The target is a DUF5666 domain-containing protein, with the sequence: MHFTFTWRARARAWLALAATLPGLIGLFLTGTAHAHHGWSSFDTRHAYFVSGTITQVRWGNPHSEVRLRIDSTALPAGFRSRPLPPGANEDSGKATLASARAYAGEQKELRIVLAGPSWMSRWGLERPLEVGEKIEVVGYLNSEEDVELRPMMFWLANGQGVWQQLTSLPRQPEPAPATR

The starting design is a 69-residue minibinder, with the sequence: QLSDLSPEEQQRVENEAFNKQIKFYEENRGRMSPDEILAEFIRRNGLDPDSPVVQSMRTALEEGFYPPQ

Backbone model:
């Protein structure tokens, strides 16, 4: 009885939000309905590494987004042998590390497409990333917009790795040439 | 016109909805496809399939942020 009433109150809040927002969100979604951020929009042949400083954060659903000023593109020693973050898909994660090479594009700042807050909490990140925070990122560039990167994983300054993707890559990336 | 929630309140409501959907997803993975799980969640909770929160859940699924594992 009390449980049923509580659920209906929460459902009404969702319905009110849904009823009042469709017009506004619909306008935004209509304007961006053709911009999908799934793997088909990304060039998954080569993984790229960047290290940088967060300049802007949007922490929410359906996914989070940060802007990352590139401080360095040099891979740390042993990067391609680095342990995977907890919860990683082993095949996709190892293939991404083996493919990693320094970002070689012209952008000074990248838009980073991140998982939503609920999934990042399950991967051990229970807070938003913060403006000024430093991270290392490895992932794939958007094939139509060279300003956007979708990571497989990233690392906090304290060395904590955070997984980002739960699905397999649509194709296996090419390993980077042996250099060490 | 619209009685707007603050961005923080909207985020809280969305996070609650996503947390419930993810929990339902985890309870049913391996039994149903990701699309079937979302459709059943929508049906069980009486959600409007065209609502912004359901559209957000579909987008997350399409972009690989709601995997079966």
């Amino acid at each position: 009885m009390h449980f049923t009433f509580t659920w209906r109150a929460r459902a009404r809040a969702w319905l009110a939000l849904a009823a009042t927002l469709p017009g506004l969100i619909g306008l935004f979604l209509t304007g961006t309905a053709h911009a999908h951020h799934g793997w088909s929009s990304f060039d998954t042949r080569h993984a790229y590494f960047v290290s940088g400083t967060i300049t802007q954060v949007r922490w929410g659903n359906p996914h989070s987004e940060v802007r990352l000023r590139i401080d360095s593109t040099a891979l740390p020693a042993g990067f391609r042998s680095r342990p995977l973050p907890p919860g990683a898909n082993e095949d996709s994660g190892k293939a991404t590390l083996a493919s990693a090479r320094a970002y070689a594009g012209e952008q000074k700042e990248l838009r980073i497409v991140l998982a939503g807050p609920s999934w990042m909490s399950r991967w051990g990140l229970e807070r938003p990333l913060e403006v000024g925070e430093k991270i290392e990122v490895v992932g794939y560039l958007n094939s139509e917009e060279d300003v956007e990167l979708r990571p497989m994983m990233f690392w906090l300054a304290n060395g904590q790795g955070v997984w980002q993707q739960l699905t397999s890559l649509p194709r296996q990336p090419e390993p980077a040439p042996a250099t060490r | 016109q619209l009685s707007d929630l603050s961005p923080e309140e909207q985020q809280r409501v969305e996070n609650e909805a996503f947390n419930k959907q993810i929990k339902f997803y985890e309870e049913n993975r391996g039994r149903m496809s990701p699309d079937e799980i979302l459709a059943e969640f929508i049906r069980r909770n009486g959600l409007d399939p065209d609502s912004p929160v359901v559209q957000s859940m579909r987008t997350a699924l399409e972009e690989g942020f709601y995997p079966p594992q």

The site includes a target loop carrying Asn61, Pro62 and His63, strand residues Val113 to Ala115 and Arg150, and a helix bearing Ser118, Trp119 and Arg122. The binder approaches it with helix 1, helix 3 and its C-terminal loop. All structures and binding outcomes here are computed predictions rather than measurements.

## Variant 1: four changes in helix 1

Problem: Suppose the starting binder takes Asn15 to Gly, Glu16 to Ala, Ile22 to Thr and Glu26 to Phe. What happens to binding?

Solution: Predicted binding decreases. Originally, binder Asn15 hydrogen-bonds to target Asn61, Ile22 rests against target Trp119 and Arg122, and Glu26 forms a salt bridge with that arginine. Binder Glu16 has no regular partner. The variant cannot be placed reliably, and no single change can be blamed, so the starting design remains the running best.

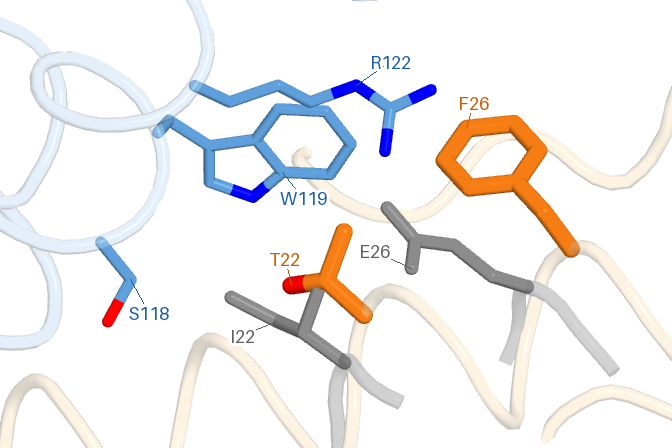
Binder Ile22 to Thr and Glu26 to Phe near target Ser118, Trp119 and Arg122, with old side chains gray, new ones orange and target residues blue. Dashes in these pictures mark polar contacts in a single prediction; some don't hold up in repeat predictions, and the text doesn't count them.

## Variant 2: position 18

Problem: Is binder Phe18 to Tyr beneficial, detrimental or neutral?

Solution: Detrimental, by prediction, and it is dropped. Binder Phe18 lies against target Asn61. Tyrosine adds only a hydroxyl, which may lack room or a hydrogen-bond partner here, though the variant's position is too uncertain to tell.

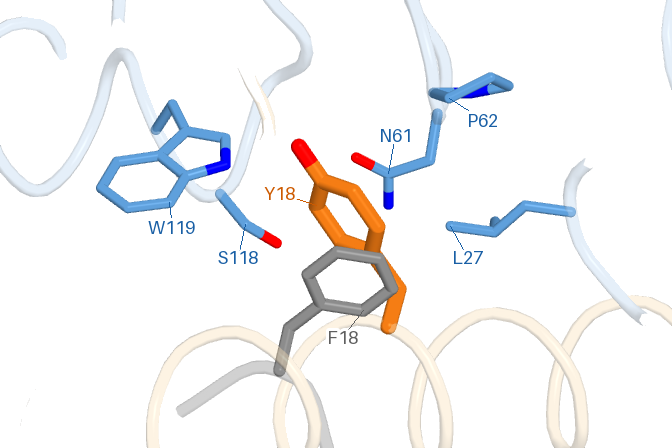
Binder Phe18 to Tyr, with target Asn61, Pro62, Ser118 and Trp119.

## Variant 3: position 26

Problem: Is binder Glu26 to Lys bad news for binding?

Solution: Yes, predicted binding suffers, and Glu26 stays. Its carboxylate pairs with target Arg122, whereas lysine would bring a second positive charge to that spot. Repulsion is a reasonable inference, although no dependable structure shows it.

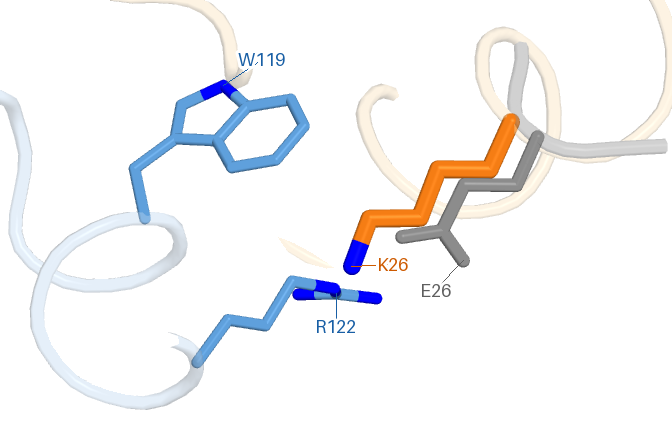
Binder Glu26 to Lys, overlaid on the earlier design's pose, with target Trp119 and Arg122.

## Variant 4: the N-terminal loop and helix 1

Problem: What is the net effect when the running best takes Asp4 to Asn, Ala17 to Trp, Lys20 to Leu and Glu26 to Thr?

Solution: Essentially no net effect is predicted, and the changes are not kept. Binder positions 4, 17 and 20 start without stable contacts, and Asn4 gains none. Trp17 now lies against target Leu15, Ala16 and Ala19 and hydrogen-bonds to the backbone of that leucine, which binder Leu20 grazes. The binder shifts, bringing its Leu2, Glu14 and Pro52 against target Leu21, Asn61 and Phe28, respectively. Binder Thr26 gives up the salt bridge, so gains and losses may cancel.

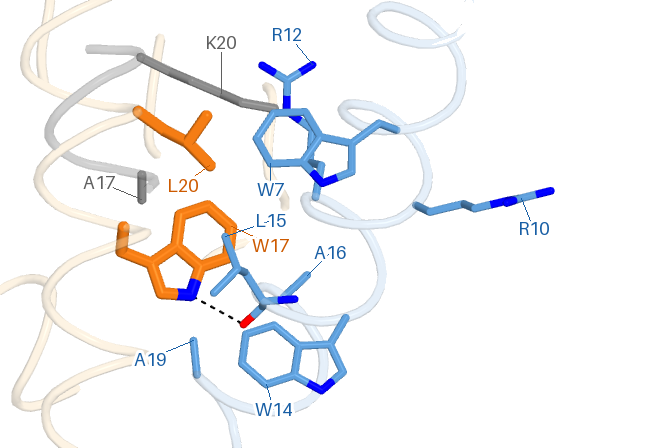
Binder Ala17 to Trp and Lys20 to Leu, with target Trp14, Leu15, Ala16 and Ala19.

## Variant 5: position 68

Problem: Might the binder's Pro68 to Ser variant bind more poorly?

Solution: No; it is predicted to bind better, and becomes the running best. Binder Pro68 has no lasting contact, but Ser68 makes a backbone-to-backbone hydrogen bond with target Leu166 and also bonds to the backbone of target Ser168. The binder moves, and its Phe65 reaches target Leu166. Serine offers a backbone NH, a hydroxyl and flexibility that proline lacks, which plausibly suits this stretch of target backbone.

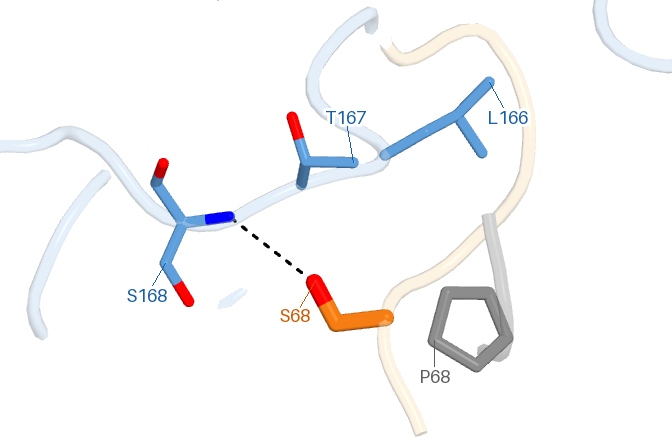
Binder Pro68 to Ser, with the old binder overlaid on the new pose beside target Leu166, Thr167 and Ser168.

## Variant 6: position 56

Problem: The running best now receives Ser56 to Trp. How does binding respond?

Solution: Predicted binding decreases sharply, so Ser56 stays. In binder helix 3, this small residue just brushes target Asn61 and Pro62. A bulky indole may crowd that loop, though no reliable arrangement emerges to confirm this.

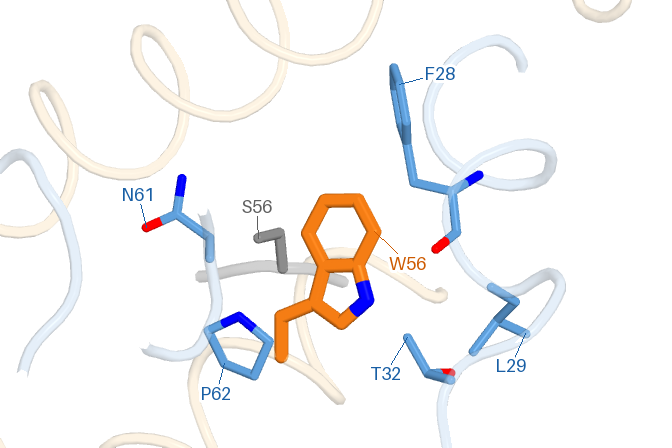
Binder Ser56 to Trp, with target Phe28, Leu29, Thr32, Asn61 and Pro62.

## Variant 7: four scattered changes

Problem: Choose one label for binder Asn19 to Ser, Asp48 to Gly, Glu63 to Ser and Phe65 to Pro together: beneficial, detrimental or neutral?

Solution: Strongly detrimental in the prediction, and the set is discarded. Beforehand, binder Asn19 hydrogen-bonds to target Ser118, Asp48 touches target Ala19, and Glu63 has a backbone hydrogen bond to target Arg150. Binder Phe65 nestles among target His63, Val113, Leu114, Ala115, Arg150 and Leu166, with a backbone hydrogen bond to target Trp119. Proline removes that ring and constrains the backbone, making it a suspect, but four changes and an uncertain complex leave the cause open.

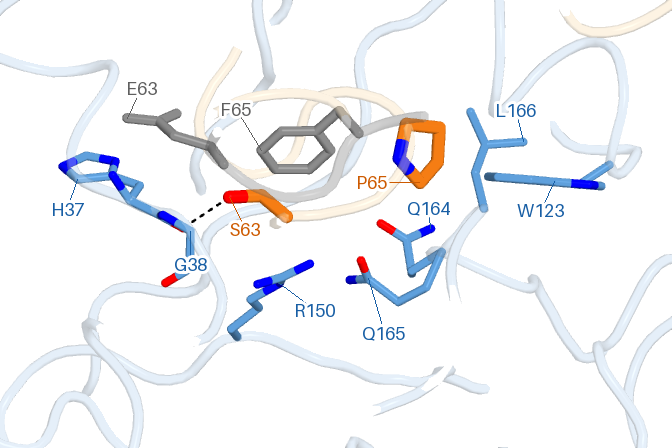
Binder Phe65 to Pro and Glu63 to Ser, with target His37, Gly38, Arg150 and Leu166.

## Variant 8: position 65

Problem: Does binder Phe65 to Glu, on its own, spell trouble for binding?

Solution: Yes, predicted binding suffers badly, and Phe65 stays. The variant finds no trustworthy placement. Glutamate might seem a partner for target Arg150, but the pocket also includes the target's nonpolar Val113, Leu114 and Ala115. Losing the ring and burying a charge there are probably both costly.

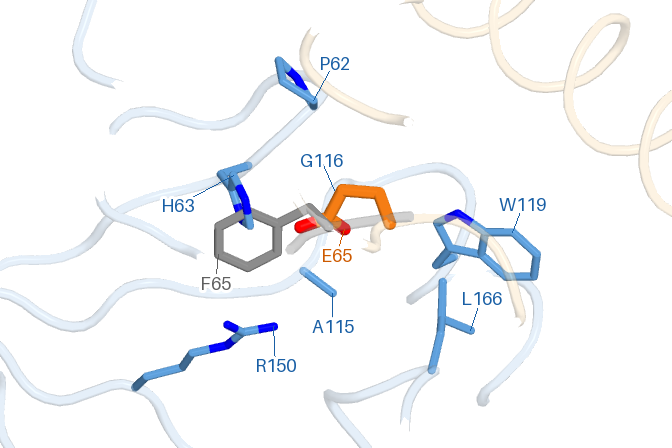
Binder Phe65 to Glu, with target His63, Ala115, Trp119 and Arg150.

## Variant 9: position 65 again

Problem: What is the net effect of giving the running best Phe65 to Met?

Solution: A net loss in predicted binding, milder than with glutamate, and the change is dropped. Methionine's contacts cannot be assigned with confidence. It is hydrophobic but flexible, so the pocket between target His63, Ala115 and Arg150 seems to favor a flat aromatic ring as well as nonpolar character.

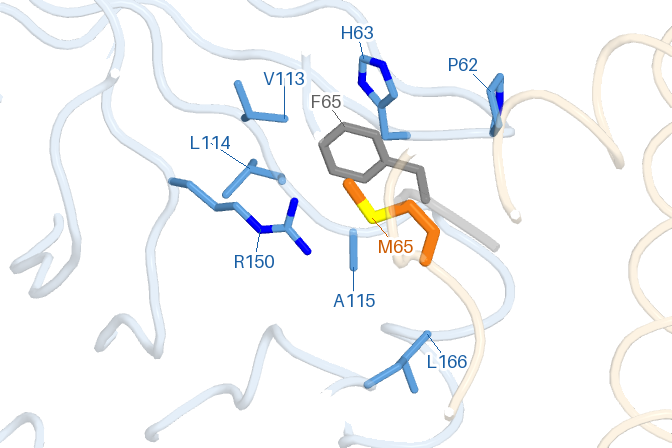
Binder Phe65 to Met, with target His63, Val113, Leu114, Ala115 and Arg150.

## Variant 10: helix 1 and the loops

Problem: Might a binder with Gln1 to Ser, Asn19 to Ser, Asp48 to Ala and Tyr66 to Met bind more poorly?

Solution: No; it is predicted to bind far better, and all four changes enter the running best. Binder Ser1 grazes target Ala16, where Gln1 had no regular partner, and Ser19 preserves the hydrogen bond to target Ser118. Binder position 48 moves from target Ala19 to Thr20. Met66 settles against target Trp119, whereas Tyr66 only skimmed target Trp119, Leu166 and Thr167.

Elsewhere, binder Val13, Asn15 and Ala17 gain contact with target Ala13, Pro117 and Trp14, respectively, while target Leu166 loses its packing with binder Phe65 and its backbone bond with binder Ser68. Better nonpolar packing may contribute, but no change can be credited alone.

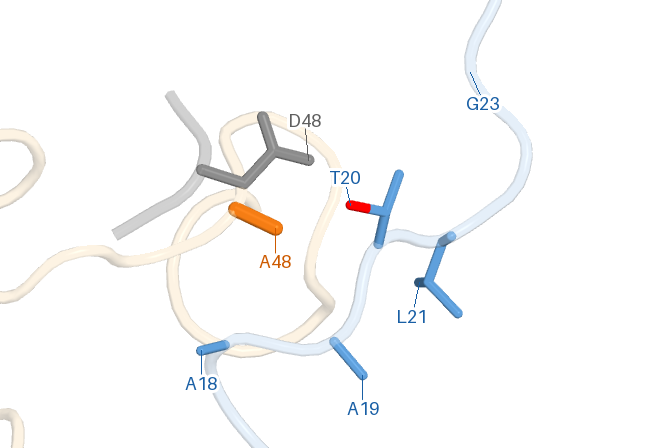
Binder Asp48 to Ala, with target Ala18, Ala19, Thr20 and Leu21.

## Variant 11: helix 1 and position 65

Problem: Suppose the running best takes Ala17 to Leu, Phe18 to Met, Ile22 to Val and Phe65 to Gly. What happens to binding?

Solution: Predicted binding falls steeply, and none of these is kept. Beforehand, binder Ala17 meets target Trp14, Phe18 meets target Asn61, and Ile22 meets target Ser118, Trp119 and Arg122. Glycine would leave the pocket for binder Phe65 empty. That fits the earlier losses at this position, but the complex is poorly defined and the other changes may also matter.

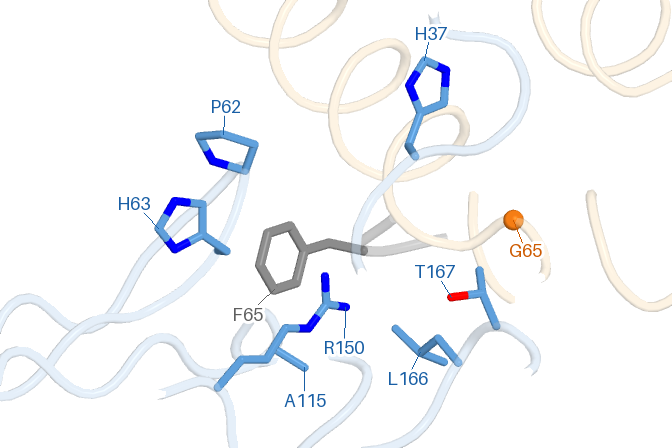
Binder Phe65 to Gly, overlaid on the earlier design's pose, with target His63, Ala115, Arg150 and Leu166.

## Variant 12: position 49

Problem: Which label fits binder Pro49 to Phe: beneficial, detrimental or neutral?

Solution: Strongly detrimental, as computed, so Pro49 stays. Neither residue holds a contact with the target, so local contacts do not explain the result. The binder shifts, losing its Val13 contact with target Ala13, its Asn15 backbone bond to target Ser118 and its Glu16 salt bridge with target Arg10. Proline may act indirectly by shaping its loop.

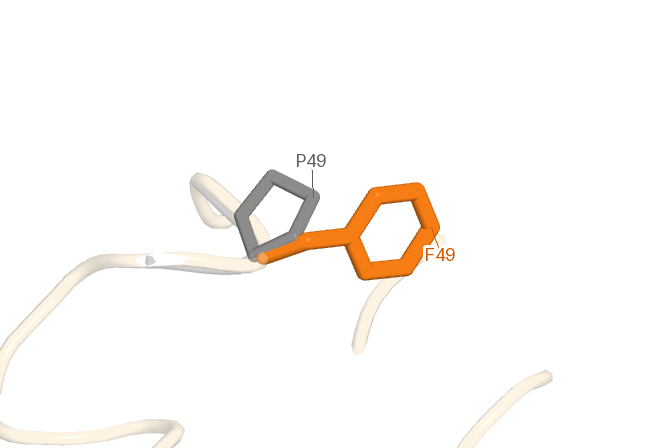
Binder Pro49 to Phe, with the old binder overlaid on the new pose and no target residue near enough to draw.

## Variant 13: position 20

Problem: Is binder Lys20 to Glu bad news for binding?

Solution: Yes, predicted binding suffers greatly, and Lys20 stays. The lysine lies against target Trp14, while glutamate meets target Ala11 in a shifted complex. Binder Glu16 loses its salt bridge with target Arg10, Ile22 leaves target Arg122, and Leu47 leaves target Trp14. Leucine was tolerated here alongside other changes in variant 4, so the new negative charge may matter more than the missing lysine.

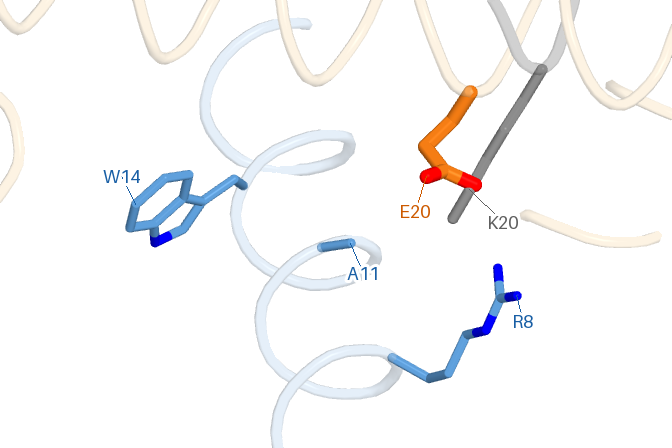
Binder Lys20 to Glu, with target Arg8, Ala11 and Trp14.

## Variant 14: position 14

Problem: What is the net effect when the running best takes Glu14 to Asp?

Solution: A net gain in predicted binding, making this the running best. Binder Glu14 only brushes target Asn61, whereas Asp14 hydrogen-bonds to it. The shorter side chain may hold the same charge in a better position for that amide. As the binder shifts, its Phe18 gains target Pro62, its Val13 leaves target Ala13, and its Ala17 and Lys20 leave target Trp14, suggesting that those lost contacts are dispensable.

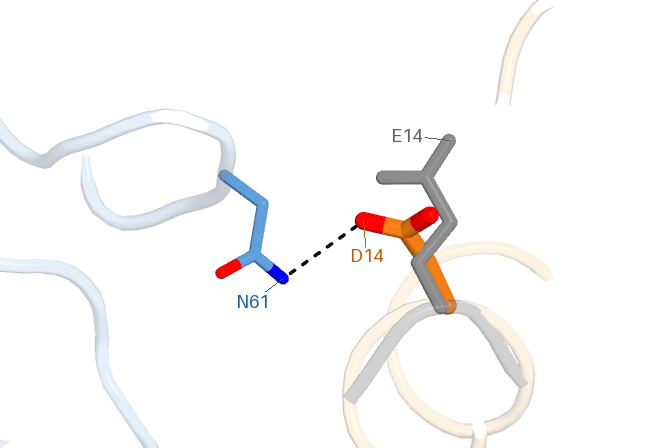
Binder Glu14 to Asp, with the old binder overlaid on the new pose beside target Asn61.

## Variant 15: four loop changes

Problem: Might binder Ser3 to Pro, Pro49 to Glu, Phe65 to Pro and Pro67 to Phe together give poorer binding?

Solution: Yes, much poorer binding is expected, and the running best stands. Binder Ser3 and Pro49 have no regular target partners, but Phe65 fills its pocket and Pro67 rests against target Trp119 and Leu166. The variant has no dependable placement. Positions 49 and 65 have each proved sensitive alone, though their shares of this loss cannot be separated.

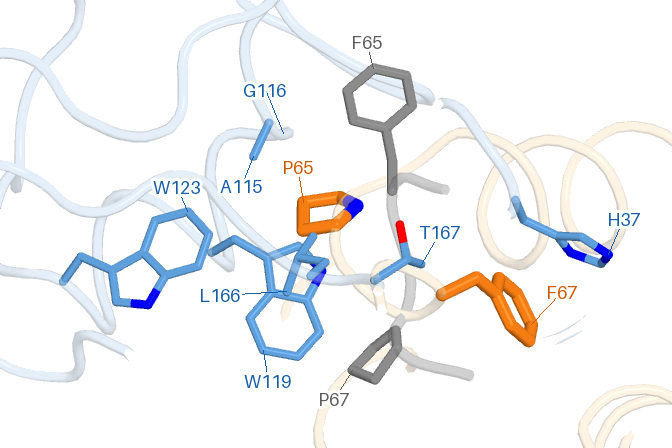
Binder Phe65 to Pro and Pro67 to Phe, overlaid on the earlier design's pose, with target Ala115, Trp119 and Leu166.

## The overall best design

Variant 14 is the overall best, with a confidently modelled interface and far better predicted binding than the start. It carries Gln1 to Ser, Glu14 to Asp, Asn19 to Ser, Asp48 to Ala, Tyr66 to Met and Pro68 to Ser.

Its sequence is: SLSDLSPEEQQRVDNEAFSKQIKFYEENRGRMSPDEILAEFIRRNGLAPDSPVVQSMRTALEEGFMPSQ

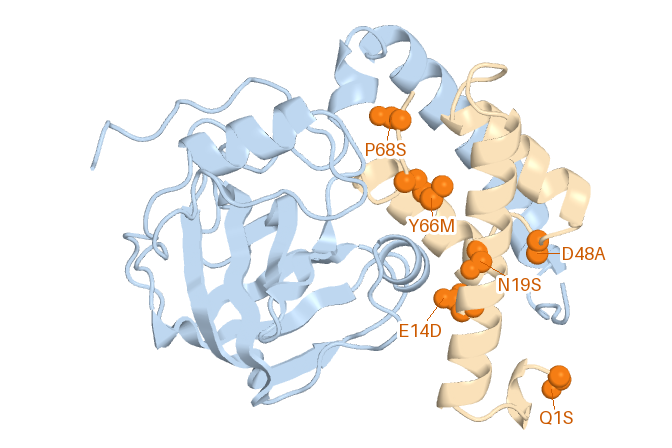
The whole final complex, with the target pale blue, the binder pale orange and side chains that differ from the start as orange spheres.

## What this target wants

The predictions favor phenylalanine at binder position 65, seated among target His63, Val113, Leu114, Ala115 and Arg150. Beside it, the binder's nonpolar Met66 and Pro67 cover target Trp119, while backbone hydrogen bonds reach target His37, Trp119 and Arg150. Serine is favored over proline at binder position 68, although it ends up against target Thr167 without its initial hydrogen bonds.

Along binder helix 1, the favored design offers short polar side chains: Asp14 and Asn15 for target Asn61, and Ser19 for target Ser118. Binder Phe18 and Ile22 supply nonpolar packing, and Glu26 complements target Arg122. In helix 3, the binder's small Thr59 and Ala60 fit against target Pro62.

In the binder, the predictions argue against replacing Phe65 or Pro49, adding a hydroxyl to Phe18, putting tryptophan's bulk at position 56, and reversing the charge at position 20 or 26.